# A helical minibinder on the strands of a bacterial cupin

An aspartate stood out at this site, a negative charge beside a run of largely hydrophobic and aromatic strand residues. The target was a bacterial cupin domain-containing protein, and the binder was a 67-residue design with three helices. All structures and outcomes described here are model predictions, and none has been checked by experiment.

Target sequence: MSVFPEIINNVPLRDYGIPGLEVRVDHTSTGTIYFVHAKEEIAFPEHAHAAQFTAVVSGKCVLTMNGETKTYQQGDTYYIPAGVTHQITLSAGYAEIDYVDDPND

Starting binder sequence: SELMEELAEKLKEFFGDELPEIFDRILEKPGSPAFEEAKERFLLSLYEVFKRYVLEAEEEEEEEEDQ

Folding the sequences together gives this model.
């Protein structure tokens, strides 16, 4: 079973060099949309970028920012303000859709 | 707002059962003005993605038929 609709298979993959991570990326008029699927548990390093709005499609993630750690699961949304440093860890089988407010991201 | 509700309904039609109630949850969650602006841009941009990967395919078929 696909974690995203089949039309999303036509969105180009961006290679992060991380086994088990599939990220599809499209640039829009105001920002960049990401379709993220983690087949394995993946921890990302701390980073920052333009403001991000995320909807969790499947699985769980653990987000640390502003000295707080929160867990989000399927059906949850979260927001990361522009320039705020954050770290996220994705569970095996995790999927989310991200909007980043930078069309060149 | 009425625009975000319309976008959510269109996205549900396009994404079907694979993203079932997530759009309703997005609309129901309140937030700051910055959060609400980002939510709207998320929905608008996701709809742009759908249009690109459906409408562009339809346009390519129509161009092949122009001859």
């Amino acid at each position: 079973m696909s974690v995203f609709p089949e039309i999303i298979n036509n969105v180009p993959l961006r290679d992060y060099g991380i086994p088990g991570l599939e990220v599809r990326v499209d640039h829009t008029s105001t920002g960049t949309i990401y379709f993220v699927h983690a087949k394995e548990e993946i921890a990302f390093p701390e980073h920052a970028h333009a403001a991000q709005f995320t909807a969790v499609v499947s699985g769980k993630c653990v987000l640390t920012m502003n000295g707080e750690t929160k867990t989000y699961q399927q059906g949850d949304t979260y927001y990361i303000p522009a320039g705020v440093t954050h770290q996220i860890t994705l569970s095996a089988g995790y999927a989310e859709i991200d909007y980043v407010d930078d069309p060149n991201d | 707002s009425e625009l975000m509700e319309e976008l959510a309904e269109k996205l549900k039609e396009f994404f079907g059962d694979e993203l079932p109630e997530i759009f309703d949850r997005i609309l129901e969650k309140p937030g700051s003005p910055a959060f609400e602006e980002a939510k709207e841009r998320f929905l608008l941009s996701l709809y742009e993605v759908f249009k690109r990967y459906v409408l562009e395919a339809e346009e390519e078929e129509e161009e092949e038929e122009d001859q």

The aspartate, target D26, lay under binder helix 3, which also crossed target F35, F53, I97 and Y99. Helix 2 covered target A55 and V57, while helix 1 and the following loop lay near the target's N-terminal segment. Each variant was compared with the parent sequence, meaning the best design up to that point. Changes always refer to binder residues.

## Helix 3 across the strands

The first variant was A34W/R41W. Binder A34 had touched target Y79, while R41 had rested on target Y99 and formed a salt bridge with D101. Predicted affinity decreased. W34 still met Y79, and W41 reached target T30 and Y99, but the salt bridge was gone. The added aromatic surface probably did not repay the lost charge pair.

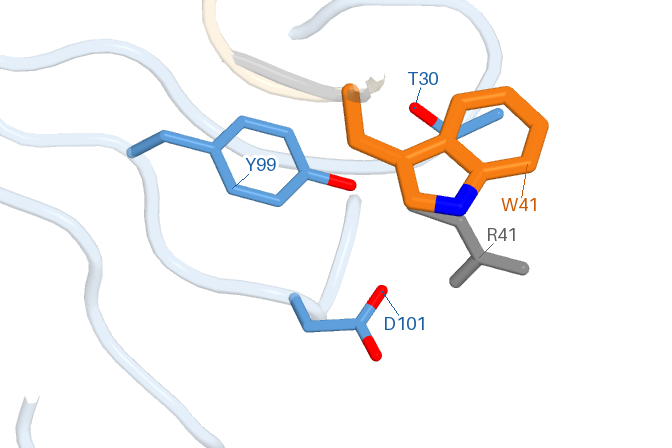
R41W beside target T30, Y99 and D101, with the old side chain in gray, the new one in orange and target residues in blue. Here and below, any dashes link polar atoms that lie close in one sampled model; the text goes by what most predictions agree on, which may be fewer bonds.

F42N/V49I/F50L altered hydrophobic positions along helix 3. F42 had covered target F53, A55, I97 and Y99, V49 had met D26, I33 and F35, and F50 had touched I7. The variant ranked far worse. It could not be placed reliably on the target, so its contacts were unknown. A small polar amide in the hydrophobic patch under F42 was a plausible cause, though not a proven one.

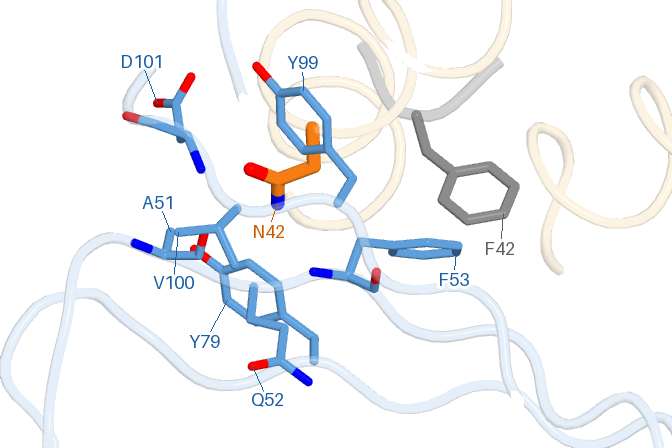
F42N laid onto the parent's pose, with target residues including F53, Y79 and Y99.

In A34V/F42L/V54F, the original side chains had touched target Y79, the patch from F53 to Y99, and I7, respectively. The result was a predicted loss. V34 and F54 kept the same partners, but L42 no longer reached target A55 or I97. Binder I26 and K29 also lost their holds on target F53 and T77. Leucine may have been too small to fill the space left by the ring.

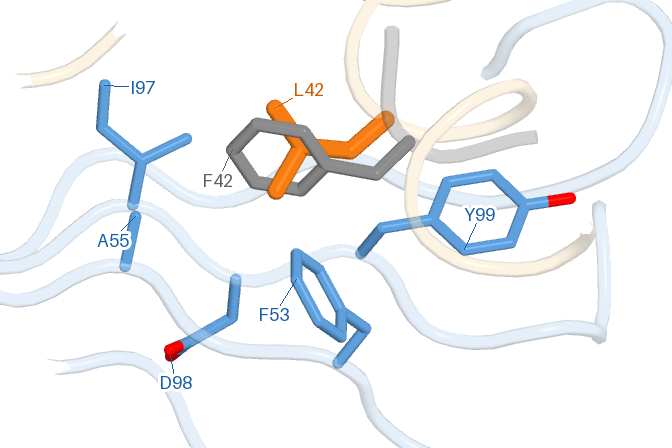
F42L with target F53, A55, I97, D98 and Y99.

## The N-terminal segment and the aspartate

E18R/S45R/V49T combined a loop change with two in helix 3. E18 had only grazed target F4 and P5, S45 had hydrogen-bonded to target T28 and T30, and V49 had lain against target D26, I33 and F35. This variant was predicted to bind much more tightly and became the parent sequence.

R18 lay along target F4 and P5 and hydrogen-bonded to the backbone of S2 and F4. Arginine can donate hydrogen bonds to exposed carbonyls, which a charged glutamate cannot. R45 stretched over target T28, T30, I33 and Y99, keeping the bond to T30. T49, about the size of valine, added a hydroxyl that bonded to target D26. Any of these could have contributed, and together they apparently outweighed the contacts that binder A34 and E48 lost.

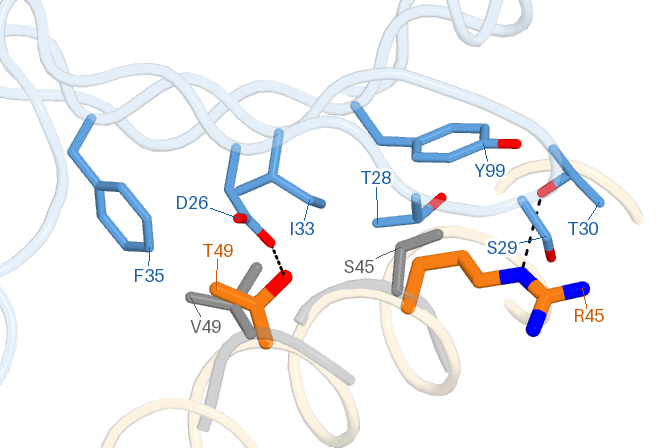
S45R and V49T with target D26, T28, T30, I33, F35 and Y99.

Next came R18E/K29N/L46M. R18 had held the target's N-terminal backbone, K29 had bonded to the backbone of target T77, and L46 had sat against target I33, F35 and I97. Predicted affinity fell sharply. M46 kept the same neighbors, whereas E18 and N29 hardly reached the target. The loss of hydrogen bonds from both loops was the likeliest explanation.

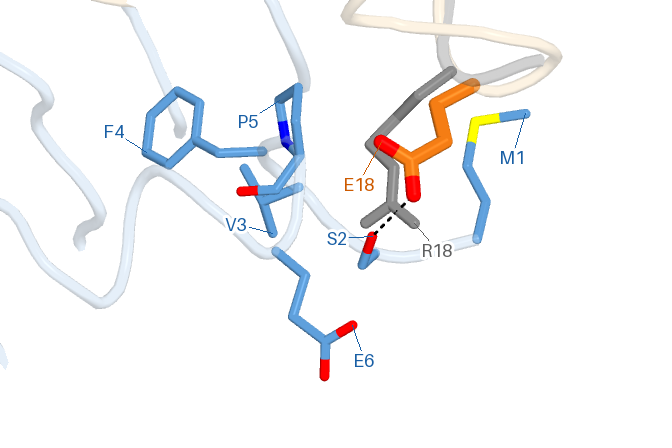
R18E beside the target segment from M1 to E6.

F14M/F42Y/R52A replaced a residue that had brushed target P5, the ring over target F53 and I97, and a salt-bridge partner of target D26. It ranked far worse, and no dependable binding arrangement emerged. Burying a tyrosine hydroxyl and removing the charge pair could each have been costly, but their effects could not be separated.

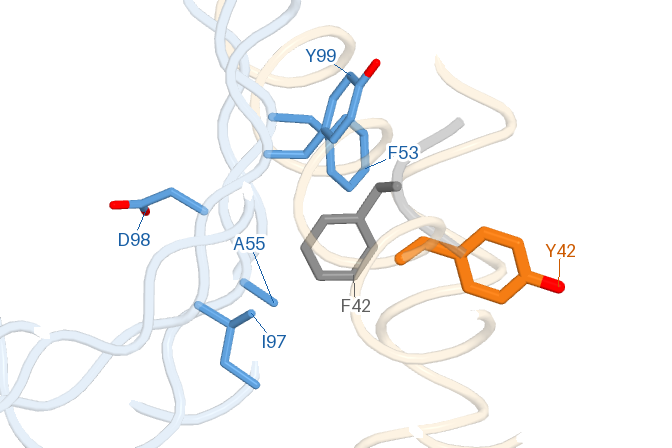
F42Y laid onto the parent's pose, with target F53, A55, I97, D98 and Y99.

## The I7 patch and its neighbors

In P30K/V54L, loop residue P30 had made no lasting contact, and V54 had touched target I7. A predicted gain followed, and both changes were carried into the new parent sequence. K30 also stayed clear of the target, and L54 still met I7, so the contacts did not explain the gain. Leucine may have fitted I7 more closely, or helped because it favors helices more than valine does.

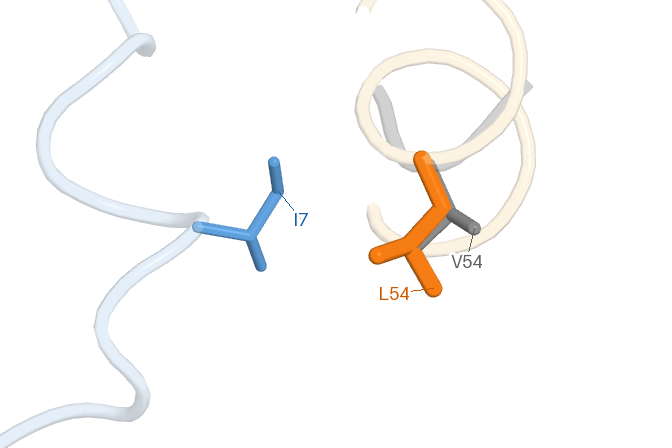
V54L next to target I7.

I26V/F50Y shortened a helix 2 residue that had touched target F53 and added a hydroxyl to the ring over target P5, I7 and I8. The predicted loss was large. Both new residues kept their partners, but binder R18 lost its contacts with target F4 and one of its hydrogen bonds to S2. The hydroxyl may have disturbed the neighboring N-terminal segment.

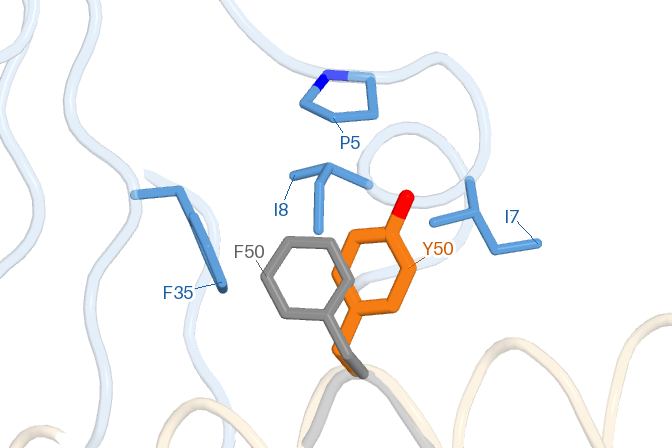
F50Y with target P5, I7, I8 and F35.

R18N/K39W/T49K changed the arginine along target M1 to P5, a lysine resting on target F53, and the threonine bonded to target D26. The variant ranked far worse and yielded no trustworthy pose. Asparagine was probably too short to stand in for arginine. Lysine, although opposite in charge to D26, may have been too long for the space beside target F35.

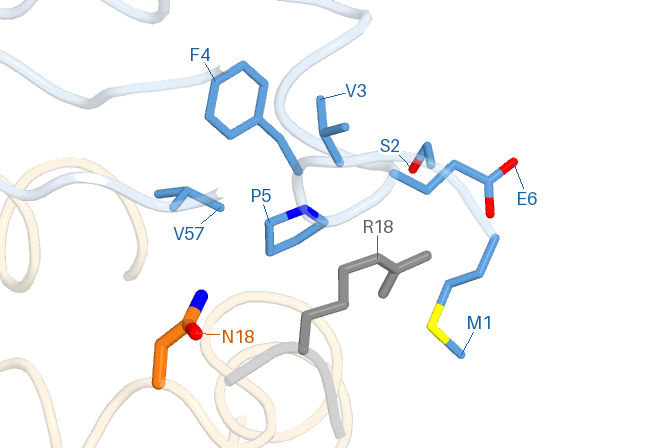
R18N laid onto the parent's pose, with target M1 to E6 and V57.

In R41K/F50Y/E58L, R41 had paired with target D101, F50 had covered target P5, I7 and I8, and E58 had lacked a regular partner. The variant was predicted to bind more weakly. K41 preserved the salt bridge and L58 stayed off the target, but Y50 retained only I7. Binder R18 again lost hydrogen bonds to target S2 and F4, which cast suspicion on the tyrosine.

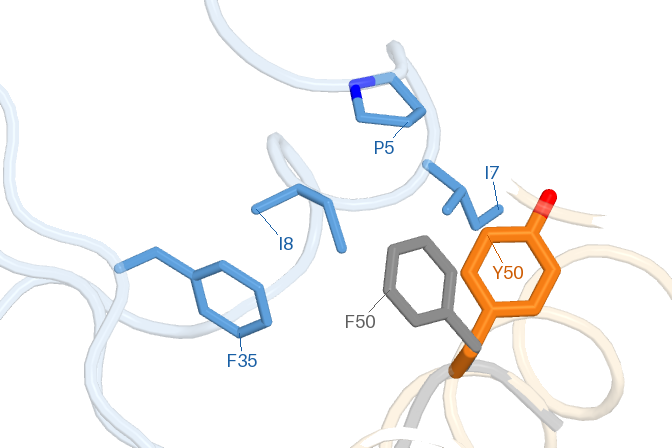
F50Y among target P5, I7, I8 and F35.

## Helix 2 and the threonine-rich edge

M4A/I26V trimmed a helix 1 residue that had no stable target contact and the isoleucine against target F53. It ranked worse. A4 remained away from the target and V26 still touched F53, but binder K29 lost its bond to the backbone of target T77. Smaller side chains may have shifted helix 2 or loosened the binder's own core.

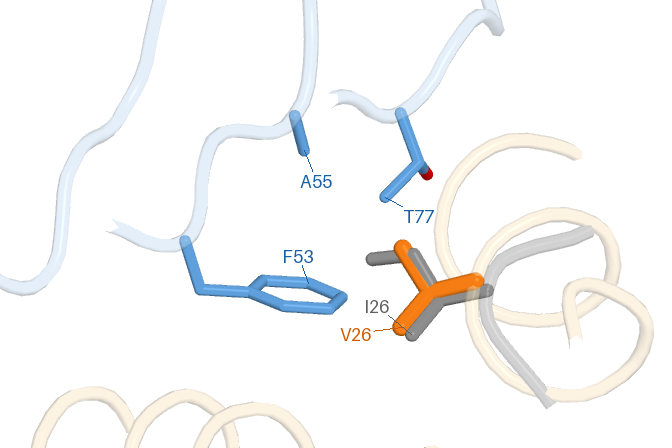
I26V with target F53, A55 and T77.

R18S/R45S exchanged the arginines that had lain on the target's N-terminal segment and across target T28, T30, I33 and Y99. Predicted affinity decreased. S18 made no persistent contact. S45 bonded to T28 and T30, and binder E48 recovered its hydrogen bonds to target S29. Since serine found compensating contacts at 45, position 18 seemed the likelier source of the loss.

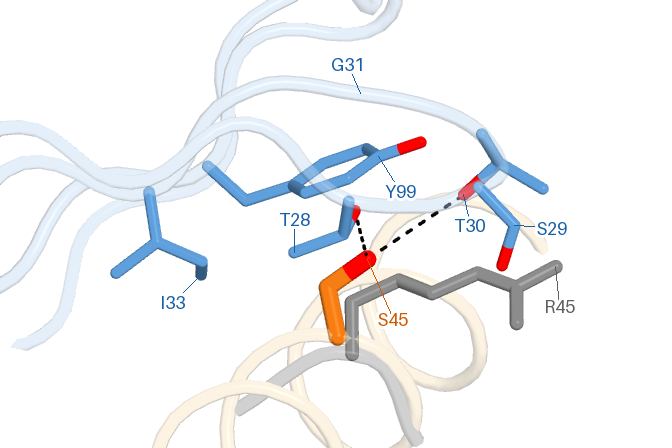
R45S with target T28, S29, T30, I33 and Y99.

In A34W/T49V, A34 had scarcely reached target Y79, and T49 had donated a hydrogen bond to target D26. This pair brought a predicted loss. W34 was no better engaged than alanine, while V49 regained target I33 but could not bond to D26. That supported a role for the threonine hydroxyl, although W34 might have carried a cost of its own.

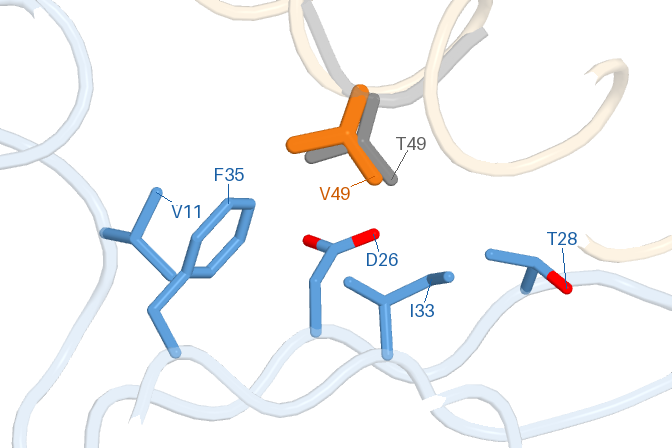
T49V with target V11, D26, T28, I33 and F35.

K29L/Y53L replaced the lysine bonded to the backbone of target T77 and a tyrosine that had bonded to target D26 while covering I7 and N10 to P12. Predicted affinity was essentially unchanged, and the parent sequence was kept. L29 leaned on T77, and L53 touched only target V11. The contacts did not explain this tolerance, but those hydrogen bonds appeared dispensable in this combination.

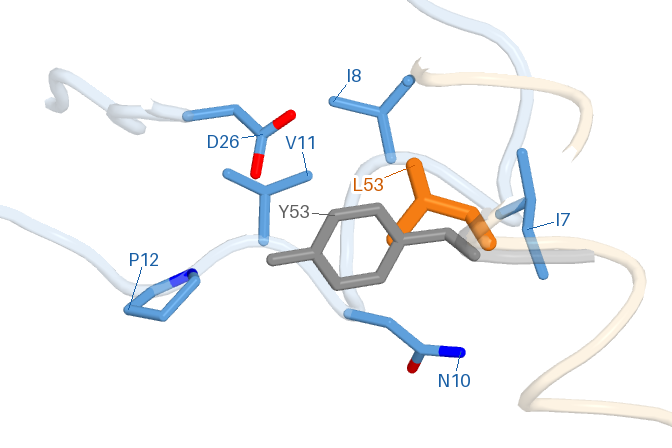
Y53L with target I7, N10, V11, P12 and D26.

With I22F/R45T, the old isoleucine had covered target A55, V57 and G75, and the arginine had spanned the edge around target T30. The variant was predicted to bind more weakly. F22 added target V56, but binder I26 lost target F53, as though the ring had displaced helix 2. T45 kept the bond to T30 while covering less of that residue.

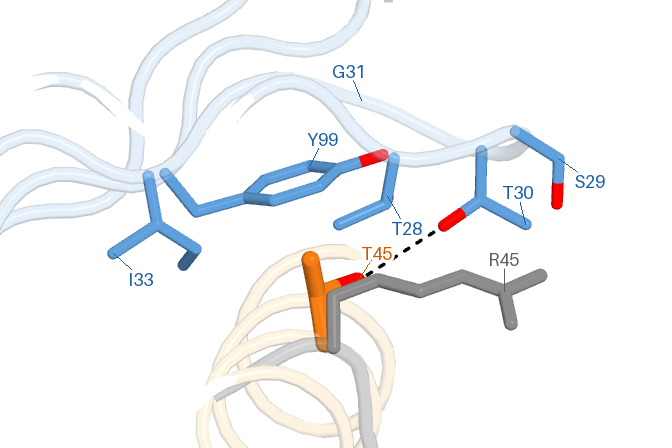
R45T with target T28, S29, T30, I33 and Y99.

## Helix 1 and the surface around P5

In E13K/L19Y/F50Y, E13 had made no regular contact, L19 had touched target V57 and Q74, and F50 had covered target P5, I7 and I8. It ranked far worse. K13 found no partner, Y50 kept its neighbors, and Y19 gave up Q74 while bonding to the backbone of target V3. Binder R25 gained a bond to Q74, but R18 lost its contact with target F4 and P5 and a bond to S2. The tyrosines may have crowded the segment that R18 held.

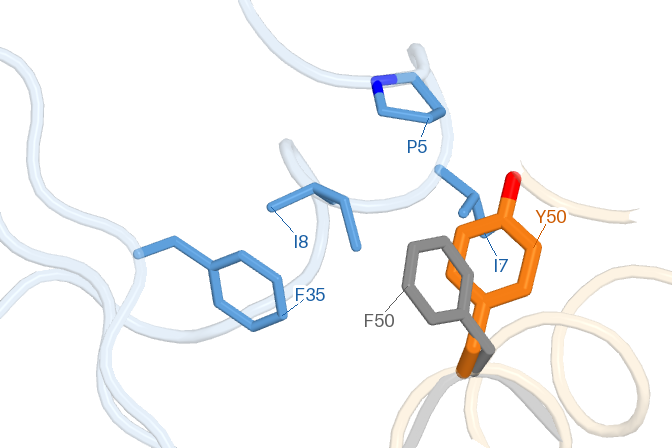
F50Y against target P5, I7, I8 and F35.

F14L/R41K/F50Y changed the ring that had skimmed target P5, the partner of target D101, and the ring over target I7. Predicted affinity went down. L14 made no lasting contact, and K41 and Y50 kept their partners, yet binder R18 again lost bonds to target S2 and F4. F50Y was never tried alone, but every variant containing it ranked worse and had fewer R18 contacts, suggesting an indirect cost.

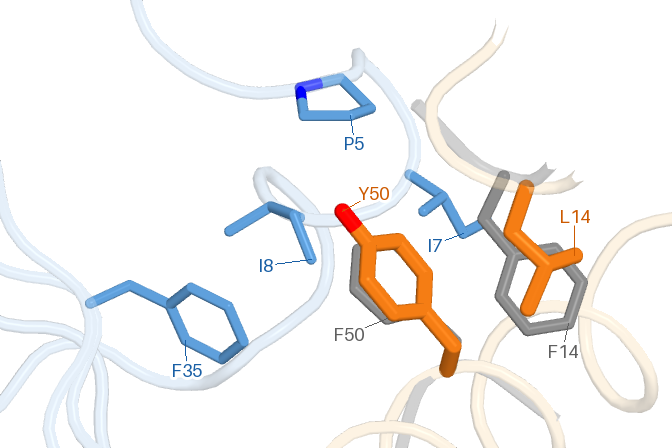
F50Y and F14L with target P5, I7, I8 and F35.

## What the target wants from a binder

The best design overall carried E18R/P30K/S45R/V49T/V54L. It ranked far better than the start, and its interface was predicted with confidence.

Final binder sequence: SELMEELAEKLKEFFGDRLPEIFDRILEKKGSPAFEEAKERFLLRLYETFKRYLLEAEEEEEEEEDQ

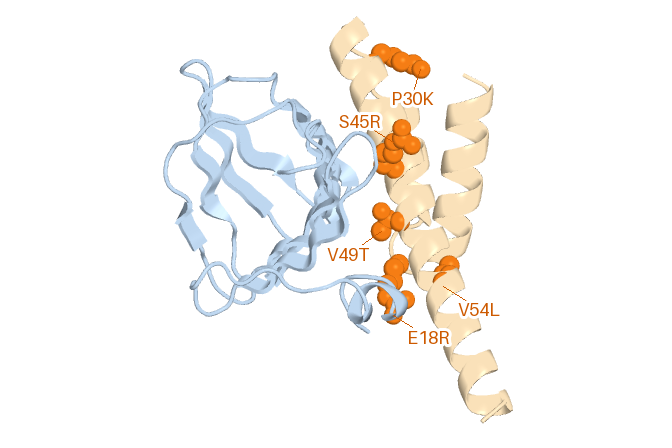
The final complex, with the target in pale blue, the binder in pale orange and side chains that differ from the start as orange spheres.

The predictions favored a hydrophobic center: binder F42 over target F53, A55, I97 and Y99, L46 against target F35 and I97, and F50 and L54 at target I7. On helix 2, they favored keeping isoleucine at 22 and 26.

Around that center, they favored polar groups with specific partners. These were binder R18 on the target's N-terminal backbone, T49 and R52 at target D26, R45 across target T28 and T30, and a positive charge at 41 for target D101. Binder K29 and Y53 appeared more replaceable.

The predictions argued against shortening R18, shrinking F42 or I26, adding a hydroxyl to F42 or F50, and adding bulk at 22 or 34. Because changes always came in groups, these preferences remain inferences, best supported where a pattern recurred, as at binder positions 18, 42 and 50.